# Fitting an antibody to the helix and strand edge of a pyrophosphokinase

How does an antibody hold a surface where greasy side chains, charges and bare backbone lie side by side? Covering the hydrophobic parts pays, but every polar group stripped of water needs a new partner. That is the problem posed by a helix and neighboring strand of 2-amino-4-hydroxy-6-hydroxymethyldihydropteridine pyrophosphokinase from Bacteroidales.

Target: MKEVVLSVASNVENRREKMVAAMDWLTGVLAPLRSSMLYTTTALHGDSTYLNAVAQGYTDVPLEQLNALLKQHEIAEGRTEEMRARKQVPIDIDIVIYDGEILRPNDYNQAFFQKGWKEIGS

Starting antibody Fv: VH: QVQLVQSGSELKKPGASVKVSCKASGYKYTTLNINWVRQAPGQGLEWMGWIKSIIDKATYAQGFTGRFVFSLDTSVSTAYLQISSLKAEDTAVYYCARLLLYLLDPQFYAGAMAVWGQGTTVTVSS VL: DIQMTQSPSTLSASVGDRVTITCRASQSISKYLAWYQQKPGKAPKLLIYKASSLQSGVPSRFSGSGSGTEFTLTISSLQPDDFATYYCQQANSVPYTFGQGTKLEIK

The predicted pose of the binder on its target:
């Protein structure tokens, strides 16, 4: 089993419902599943507010396959090129840490990730 | 709302096979994630492993990697435990169980088995 | 694998008593521990998750505490319905493991 740490976010109108559905879906990929609380972030110069969380759990799924499952799920939940062009994010689930390796160092160092990550670690 | 209903008790001879079913109902989502737990007579609870529909893969605890097979039929929301080459020591109650997602302030959590089937007694005797 | 050890193995008590059951992990499991109640011929019932969070529908006389390697389940005023076997379970890592159980008997 490999430890995985994910960044989960949504900025659409029903983002709380999207975050809950994403966490439920993740119980089918990771176990056990733990997360930080849901918290909001606002871009310094942006108009949209994101609902964020950090999720942690364990999987036997290889990294490449896990990325594919996450991408397929994002698409199933409404990710399109049209929505992306409008800066609308129904759900994003990114692998930040996989088996102790930081795959997204820029995200890892951001406040939106660190807030949730420190909460799981404490 | 969420319920797990298991198949009836089985009386088997050594060397036979058994297939226990666990039907899930009351789910809002189509994801089917089932844990199997064994309890021998007068003994404690033993986690056997799980099967998850999204990855269509079973994980087995050590000691359950041979004669024990988990499977799913998502079209009828049913998980199965098959035990081959039955031995007397396989006599037990077999439970299916599911983790629930807790939406607690401050955290989501899915690590406790909140929903259990009623159990299926498998008796192996000559 | 993480071994879970419960104490005592058997506990005799009277209605109205305060009882405490202890669960010890062979290594830290943070707060990722569940408690279950099981009556003869019935499936286990979840009481406490994440060490101290009360499952919906469980009476408030049940409480849990602890983190790391030492955990307790407390029943503040024992009722007739509480005579059962209790199990702890770590949910920190796979494989999930249970304590051996504590049988709570009427005195």
């Amino acid at each position: 089993m490999k430890e995985v740490v994910l960044s989960v976010a949504s900025n659409v109108e029903n983002r709380r419902e999207k975050m809950v559905a994403a966490m439920d879906w993740l119980t089918g990929v990771l176990a056990p599943l733990r997360s930080s609380m849901l918290y909001t972030t606002t871009a310094l110069h942006g108009d949209s507010t994101y609902l964020n969380a950090v999720a942690q759990g364990y999987t036997d799924v290889p990294l490449e396959q896990l990325n594919a499952l996450l991408k397929q799920h994002e698409i199933a939940e409404g990710r399109t090129e049209e929505m992306r062009a409008r800066k609308q994010v129904p759900i994003d689930i990114d692998i930040v840490i996989y088996d102790g390796e930081i795959l997204r160092p820029n995200d890892y160092n951001q406040a939106f990730f660190q807030k949730g990550w420190k909460e799981i670690g404490s | 709302q969420v319920q797990l209903v298991q198949s009836g008790s089985e009386l088997k001879k050594p060397g036979a096979s058994v297939k226990v079913s666990c039907k899930a109902s009351g789910y809002k989502y189509t994801t089917l994630n089932i844990n199997w737990v064994r309890q021998a007579p007068g003994q404690g609870l033993e986690w056997m492993g799980w099967i998850k529909s999204i990855i269509d893969k079973a994980t087995y605890a050590q000691g359950f990697t041979g004669r024990f097979v988990f499977s799913l039929d998502t079209s009828v929301s049913t998980a199965y435990l098959q035990i081959s080459s039955l031995k007397a020591e396989d006599t037990a109650v077999y439970y299916c169980a599911r983790l629930l997602l807790y939406l607690l302030d401050p955290q989501f959590y899915a690590g406790a088995m909140a929903v259990w089937g009623q159990g299926t007694t498998v008796t192996v005797s000559s | 694998d993480i071994q879970m050890t419960q104490s005592p193995s058997t506990l005799s008590a009277s209605v109205g008593d305060r009882v405490t059951i202890t669960c010890r992990a062979s290594q830290s499991i943070s707060k990722y521990l569940a408690w279950y109640q099981q009556k003869p011929g019935k499936a286990p019932k979840l009481l406490i998750y994440k060490a101290s969070s009360l499952q919906s529908g469980v009476p408030s006389r049940f409480s849990g505490s602890g983190s790391g390697t030492e955990f307790t389940l407390t029943i503040s005023s024992l009722q007739p319905d509480d005579f059962a076997t209790y199990y702890c379970q770590q949910a920190n890592s796979v494989p999930y493991t249970f304590g051996q159980g504590t049988k709570l008997e009427i005195k």

Every structure and every verdict on binding here is computed rather than measured. Numbering runs sequentially along each chain, not by an antibody scheme. Antibody residues are marked heavy or light, and unmarked residues belong to the target. Each variant is built on, and compared with, the best design so far, called the reference.

## 1. Heavy L103D/Q107L/Y109H

In CDR-H3, heavy Leu103 rests on Val20, heavy Gln107 lies against Ser35 and Ser36, and heavy Tyr109 grazes Leu33 and Arg34. Do these substitutions make a weaker binder?

Prediction: No, binding is about unchanged, and the reference stays.

Heavy Asp103 only brushes Arg16, heavy Leu107 covers Ser36 and Met37, and heavy His109 leans on Arg34. Asp60 gains a salt bridge with heavy Lys57 but loses its hydrogen bond with heavy Thr59. Gains and losses plausibly cancel.

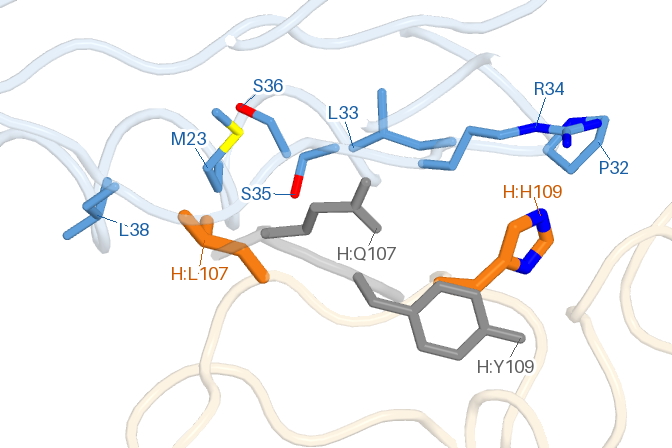
Heavy Q107L/Y109H near Arg34, Ser35 and Ser36, with the old binder laid onto the new pose, old side chains gray, new ones orange and target residues blue. Here and below, any dashes link polar atoms that lie close in one sampled model; the text counts only contacts that most of the models share.

## 2. Heavy P106R/Q107M/A110F

Heavy Pro106 and heavy Ala110 form backbone hydrogen bonds with Met37 and Leu33 respectively, while heavy Gln107 meets Ser35 and Ser36. Can you tell me whether these substitutions improve affinity?

Prediction: No, affinity is roughly steady, so we keep the reference.

Heavy Arg106 shifts its backbone bond to Leu38, and heavy Met107 contacts Met37. Heavy Phe110 trades its backbone bond for packing against Thr27, Leu33 and Arg34. This stretch seems to accept several arrangements.

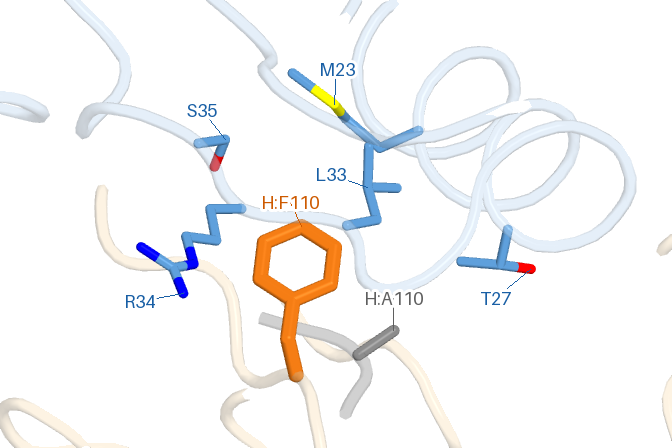
Heavy A110F beside Thr27, Leu33 and Arg34.

## 3. Heavy Y29N/L101I and light Y32N

Heavy Tyr29 lies on Asp24, heavy Leu101 on Met23, Asp24 and Thr27, and light Tyr32 on Arg34. May I ask whether replacing them is bad news for binding?

Prediction: Yes, very bad news. The reference stands.

Heavy Asn29 hydrogen-bonds to Asp24, but heavy Ile101 loses Met23 and light Asn32 hardly reaches Arg34. Small amides may be poor replacements for broad aromatic rings, though no single substitution can be blamed.

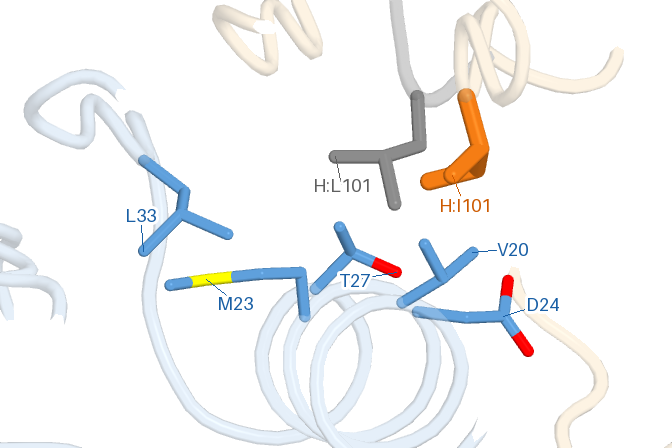
Heavy L101I beside Met23, Asp24 and Thr27.

## 4. Heavy T30S/T31N

In CDR-H1, heavy Thr30 has no lasting target contact, and heavy Thr31 skims Trp25 and Gly28. Would you expect this pair to raise or lower binding?

Prediction: Raise it, most likely. This variant becomes the reference.

Heavy Ser30 stays unengaged, and heavy Asn31 extends its light touch to Asp24 and Thr27. Elsewhere, heavy Pro106 bonds to the Leu38 backbone and heavy Gln107 to Glu119, while heavy Tyr29 leaves Asp24. The local contacts explain little, so the benefit may be indirect.

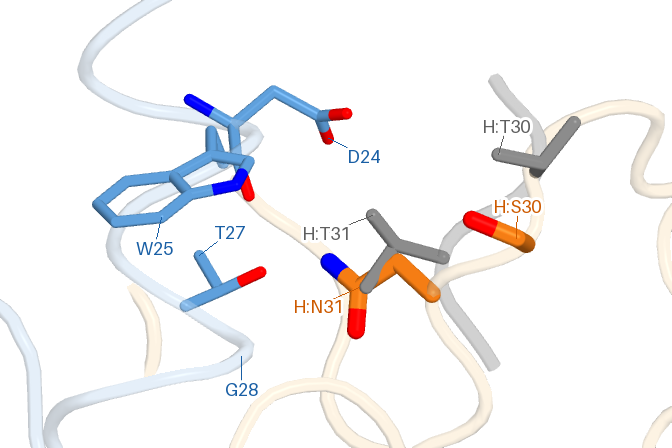
Heavy T30S/T31N near Asp24, Trp25, Thr27 and Gly28.

## 5. Heavy I54M/F108Y

Heavy Ile54 sits against Trp25 and Gly28. Heavy Phe108 nestles among Val20, Met23, Ser35 and Leu38, its backbone bonded to Ser35. Do these substitutions weaken binding?

Prediction: Yes, greatly, and neither is kept.

The model cannot place this antibody reliably, so there are no new contacts to read. Burying a hydroxyl among hydrophobic groups could be costly, as could swapping a branched side chain for a longer, flexible one.

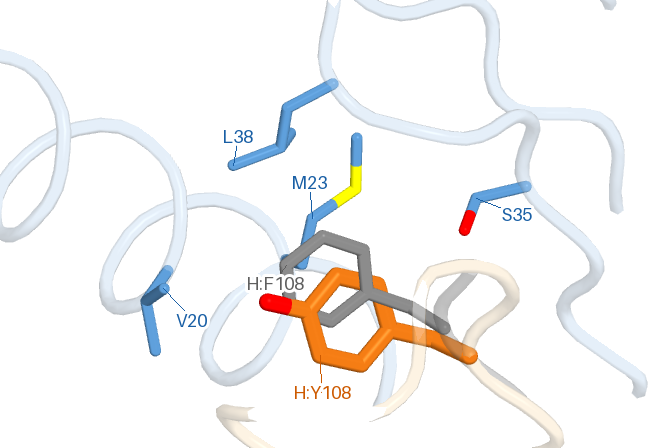
Heavy F108Y with Val20, Met23, Ser35 and Leu38.

## 6. Heavy L99M

Heavy Leu99, at the base of CDR-H3, just brushes Ala31. Could you tell me whether methionine improves affinity?

Prediction: Yes, affinity improves, and heavy L99M joins the reference.

Heavy Met99 itself makes no persistent target contact. Heavy Tyr29 returns to Asp24 and heavy Asn33 bonds to Thr27, while contacts with Glu119 and Tyr58 lapse. This lone substitution earns the credit, perhaps by changing how neighboring loops settle.

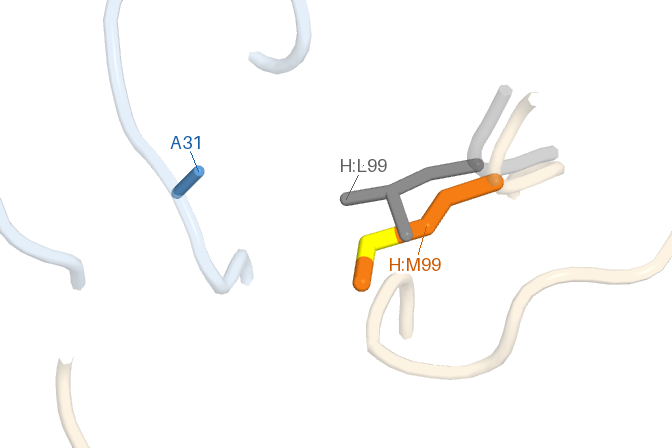
Heavy L99M near Ala31.

## 7. Heavy F108L and light N92D

Heavy Phe108 spans Val20, Met23, Ser35 and Leu38, and the backbone of light Asn92 bonds to Arg34. If you don't mind my asking, is this pair bad news for binding?

Prediction: Yes, very bad news, so the reference stays.

Light Asp92 adds a salt bridge to Arg34. Heavy Leu108 keeps its backbone bonds and touches Met23 and Leu33, but gives up Val20 and Leu38. The lost ring probably matters more than the new charge pair, although the aspartate could carry its own cost.

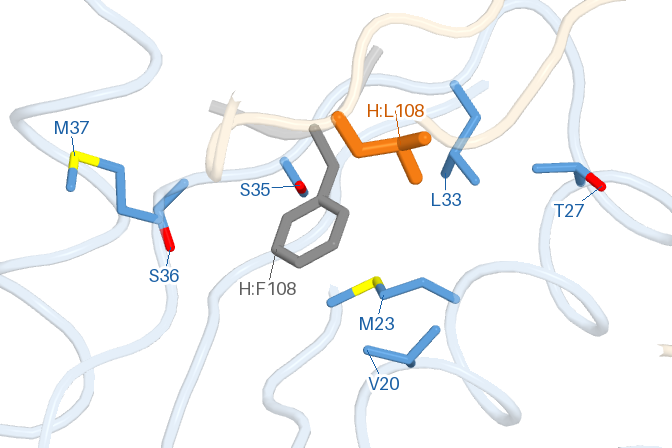
Heavy F108L among Val20, Met23, Leu33 and Ser35.

## 8. Heavy I54W/Y109T

Heavy Ile54 contacts Trp25 and Gly28, while heavy Tyr109 grazes Leu33 and Arg34. Relative to the reference, should binding rise or fall?

Prediction: Fall sharply, most likely. The variant is set aside.

No trustworthy arrangement of the complex emerges. Glycine lets a partner approach the helix closely, and tryptophan may be too bulky there. That would fit variant 5, though neither variant changes heavy Ile54 alone.

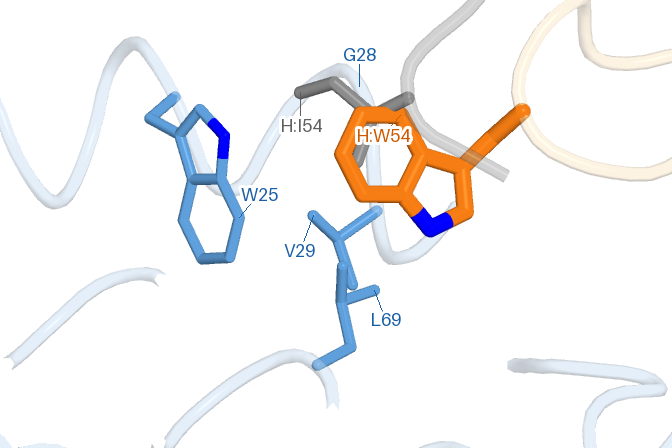
Heavy I54W with Trp25, Gly28, Val29 and Leu69.

## 9. Heavy N33R and light Y32A

Heavy Asn33 hydrogen-bonds to Thr27. Light Tyr32 lies along Arg34 and bonds to the Ile120 backbone. Does this pair make a weaker binder?

Prediction: Yes, far weaker. We keep the reference.

The modelled complex is too uncertain to interpret. Arginine may crowd a spot suited to a neutral amide, and alanine would leave little to cover Arg34.

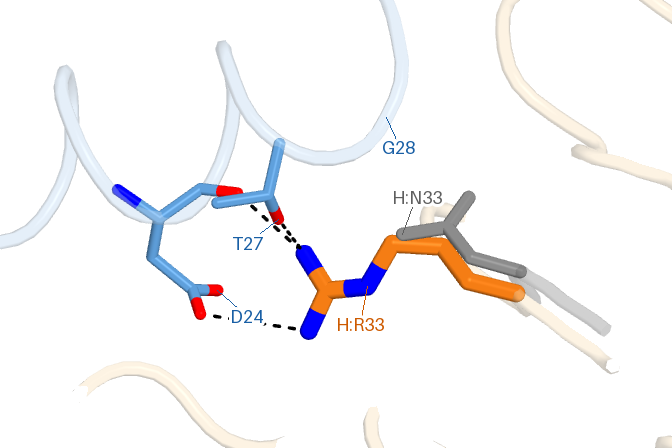
Heavy N33R with Asp24, Thr27 and Gly28.

## 10. Heavy Y27N/Y109P/A110P

Heavy Tyr27 both touches and hydrogen-bonds to Asp24. Heavy Tyr109 skims Leu33 and Arg34, and heavy Ala110 pairs with the Leu33 backbone. Would you tell me whether affinity improves?

Prediction: No, it drops steeply, and the reference stands.

Heavy Asn27 loses Asp24. Heavy Pro109 grazes Leu33, and heavy Pro110 rests there without a backbone bond. Variant 2 loses that bond harmlessly, so likelier causes are the missing tyrosine or a loop constrained by consecutive prolines.

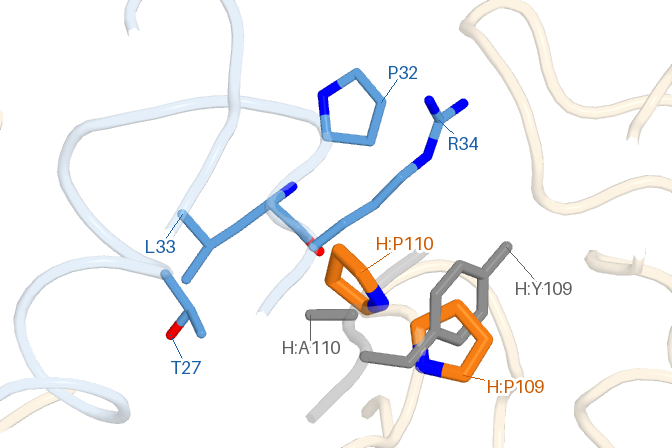
Heavy Y109P/A110P beside Pro32, Leu33 and Arg34.

## 11. Heavy P106G/Q107N

In the reference, heavy Pro106 touches Met37 and heavy Gln107 touches Ser36. May I ask whether these substitutions are bad news for binding?

Prediction: No, neither good nor bad. They are not carried forward.

Heavy Gly106 pairs with the Leu38 backbone. Heavy Asn107 contacts Met37 and bonds to Glu119 and the Ser35 backbone, while heavy Asn33 releases Thr27. The new bonds may only repay the cost of shedding water and ordering a glycine.

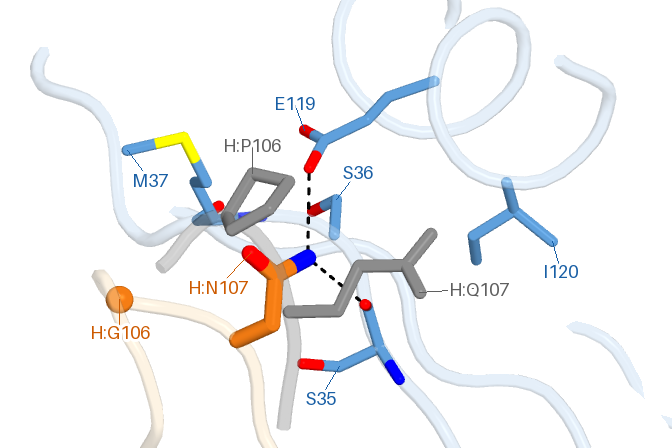
Heavy P106G/Q107N near Ser35, Met37 and Glu119.

## 12. Light Y32L/Y96H

Light Tyr32 engages Arg34 and the Ile120 backbone, and light Tyr96 rests on Pro32. Would this pair raise or lower binding?

Prediction: Neither, most likely, and the reference remains.

Light Leu32 only brushes Pro32 and Arg34, and light His96 disengages. Heavy Lys52 gains a bond to the Leu30 backbone, but other contacts fade. The contacts do not readily explain this tolerance.

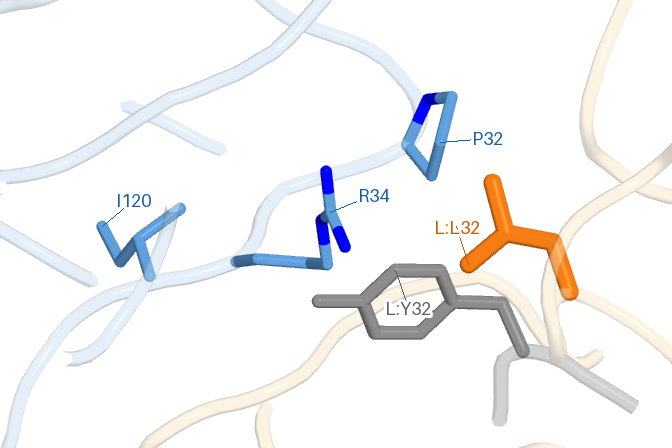
Light Y32L with Pro32, Arg34 and Ile120.

## 13. Heavy W50T/T59Y/D105F

Heavy Trp50 covers Met1 and Ala31, heavy Thr59 bonds to Asp60, and heavy Asp105 has no regular target partner. Does replacing them weaken binding?

Prediction: No, binding is about the same, so the reference stays.

Heavy Thr50 and heavy Phe105 make no lasting contact, but heavy Tyr59 lies against Met1 and Asp60 and preserves the hydrogen bond. One aromatic ring may be standing in for another.

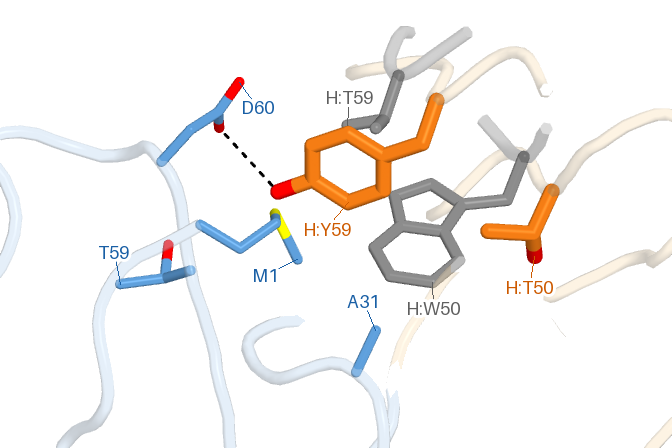
Heavy W50T/T59Y near Met1, Ala31 and Asp60.

## 14. Heavy Y29I and light Y32I/V94W

Heavy Tyr29 meets Ala21 and Asp24, light Tyr32 meets Arg34 and Ile120, and light Val94 meets Met1. Can anyone tell me whether affinity improves?

Prediction: No, affinity drops, and the variant is left behind.

Neither isoleucine holds the target, and light Trp94 still reaches only Met1. Hydrogen bonds to Asp24, Thr27 and Arg34 also disappear. The shorter side chains plausibly lose packing that the tryptophan does not replace.

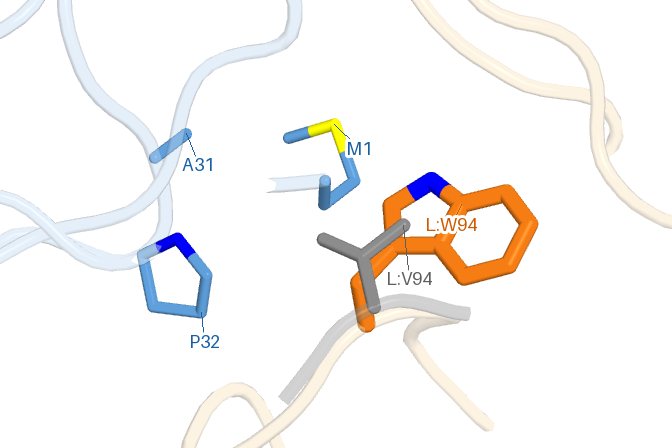
Light V94W beside Met1, Ala31 and Pro32.

## 15. Heavy N33Q

Heavy Asn33 hydrogen-bonds to Thr27. Might I ask whether lengthening it to glutamine is bad news for binding?

Prediction: No, neither good nor bad. The asparagine stays.

Heavy Gln33 presses against Thr27 and bonds to both its side chain and backbone. Heavy Asn31 gains bonds to Asp24 and Thr27, while heavy Tyr29 slips off Asp24. Either neutral amide apparently serves, and added bonds need not add predicted affinity.

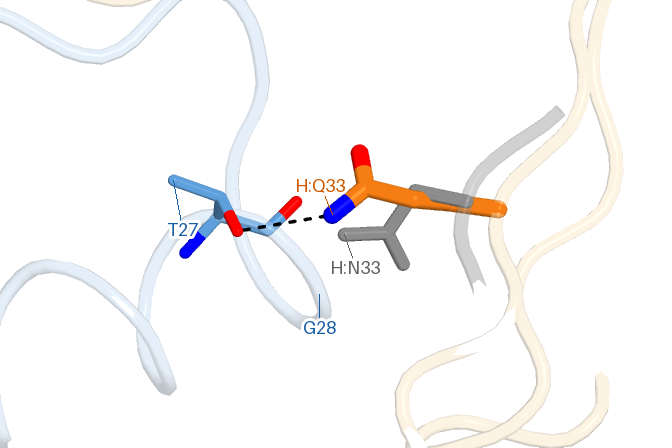
Heavy N33Q beside Thr27 and Gly28.

## 16. Heavy K52R/L101I and light K31S

Heavy Lys52 bonds to the Thr27 backbone and touches Gly28. Heavy Leu101 lies on Met23, Asp24 and Thr27, while light Lys31 has no stable contact. Would you expect binding to rise or fall?

Prediction: Rise, most likely. This variant becomes the reference.

Heavy Arg52 bonds to the backbones of Thr27 and Leu30 and lies across Gly28 and Val29. Heavy Ile101 keeps Met23 and Asp24, and light Ser31 stays free. Heavy Asn31 gains bonds to the helix, while CDR-H3 loses backbone pairing with Leu33 and Ser35. Arginine's broad, positive head may suit the carbonyls at the helix end, though its contribution is not isolated.

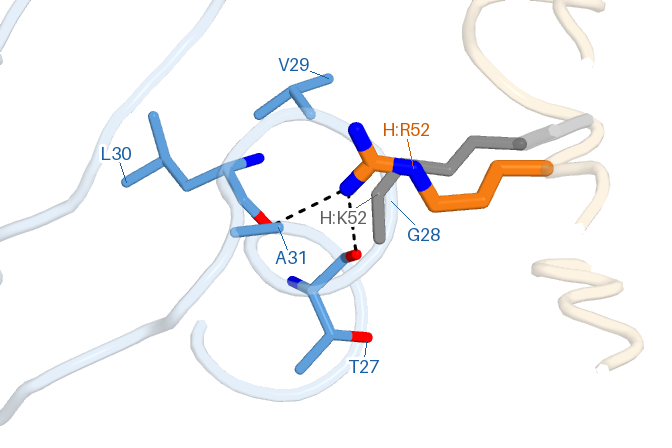
Heavy K52R with Thr27, Gly28, Val29 and Leu30.

## 17. Heavy K57Q and light V94A

Heavy Lys57 forms a salt bridge with Asp60, and light Val94 now sits on Ala31. Do these substitutions make a weaker binder?

Prediction: Yes, much weaker. The reference holds.

Neither new residue keeps a target contact, and heavy Arg52, heavy Pro106 and heavy Gln107 lose contacts too. Removing both the charge pair and the small hydrophobic contact may loosen the wider interface.

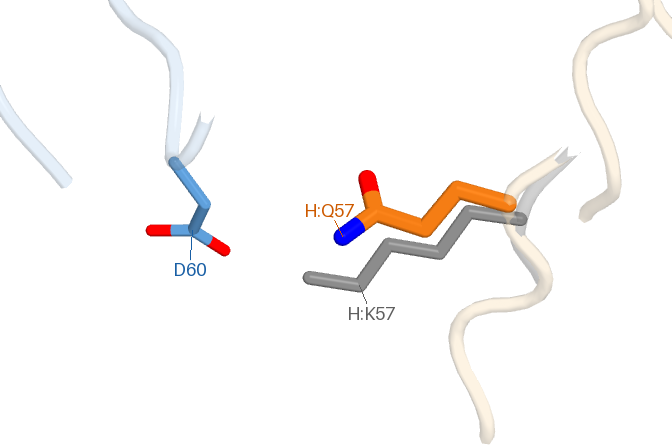
Heavy K57Q near Asp60.

## What this target wants

The best design is variant 16, carrying heavy T30S/T31N/K52R/L99M/L101I and light K31S. It is predicted to bind far better than the start, and its interface is modelled with confidence.

Final sequence: VH: QVQLVQSGSELKKPGASVKVSCKASGYKYSNLNINWVRQAPGQGLEWMGWIRSIIDKATYAQGFTGRFVFSLDTSVSTAYLQISSLKAEDTAVYYCARMLIYLLDPQFYAGAMAVWGQGTTVTVSS VL: DIQMTQSPSTLSASVGDRVTITCRASQSISSYLAWYQQKPGKAPKLLIYKASSLQSGVPSRFSGSGSGTEFTLTISSLQPDDFATYYCQQANSVPYTFGQGTKLEIK

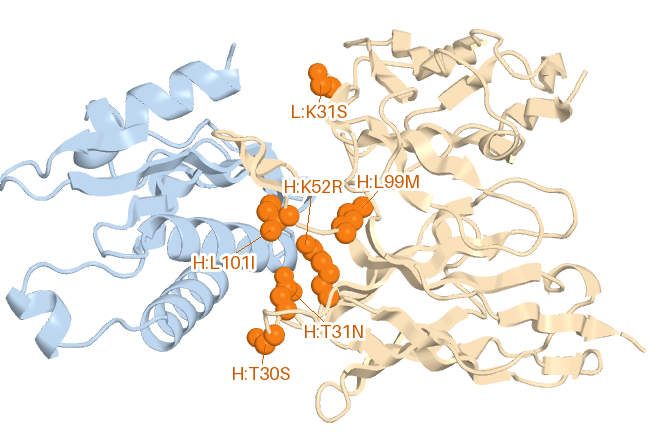
The whole final complex, with the target pale blue, the antibody pale orange and side chains that differ from the start as orange spheres.

Most substitutions come in groups, so preferences at single positions are largely inferred. For the hydrophobic patches, the predictions favor phenylalanine at heavy 108, against Met19, Val20, Met23 and Leu38, and compact isoleucine at heavy 54, against Trp25, Gly28 and Val29.

Along the helix, they favor tyrosines at heavy 27 and 29 over Asp24, neutral amides at heavy 31 and 33 beside Thr27, and arginine at heavy 52 for the exposed backbone. Farther out, they favor lysine at heavy 57 opposite Asp60, valine at light 94 on Ala31, and tyrosine at light 32 on Arg34, though leucine is tolerated there. Methionine at heavy 99 helps without steadily touching the target, while heavy 106 and 107 accept varied side chains.

The predictions argue against resizing heavy Phe108 or heavy Ile54, putting arginine at heavy 33 or prolines at heavy 109 and 110, and giving up heavy Lys57 together with light Val94. They favor preserving close packing over adding polar contacts for their own sake.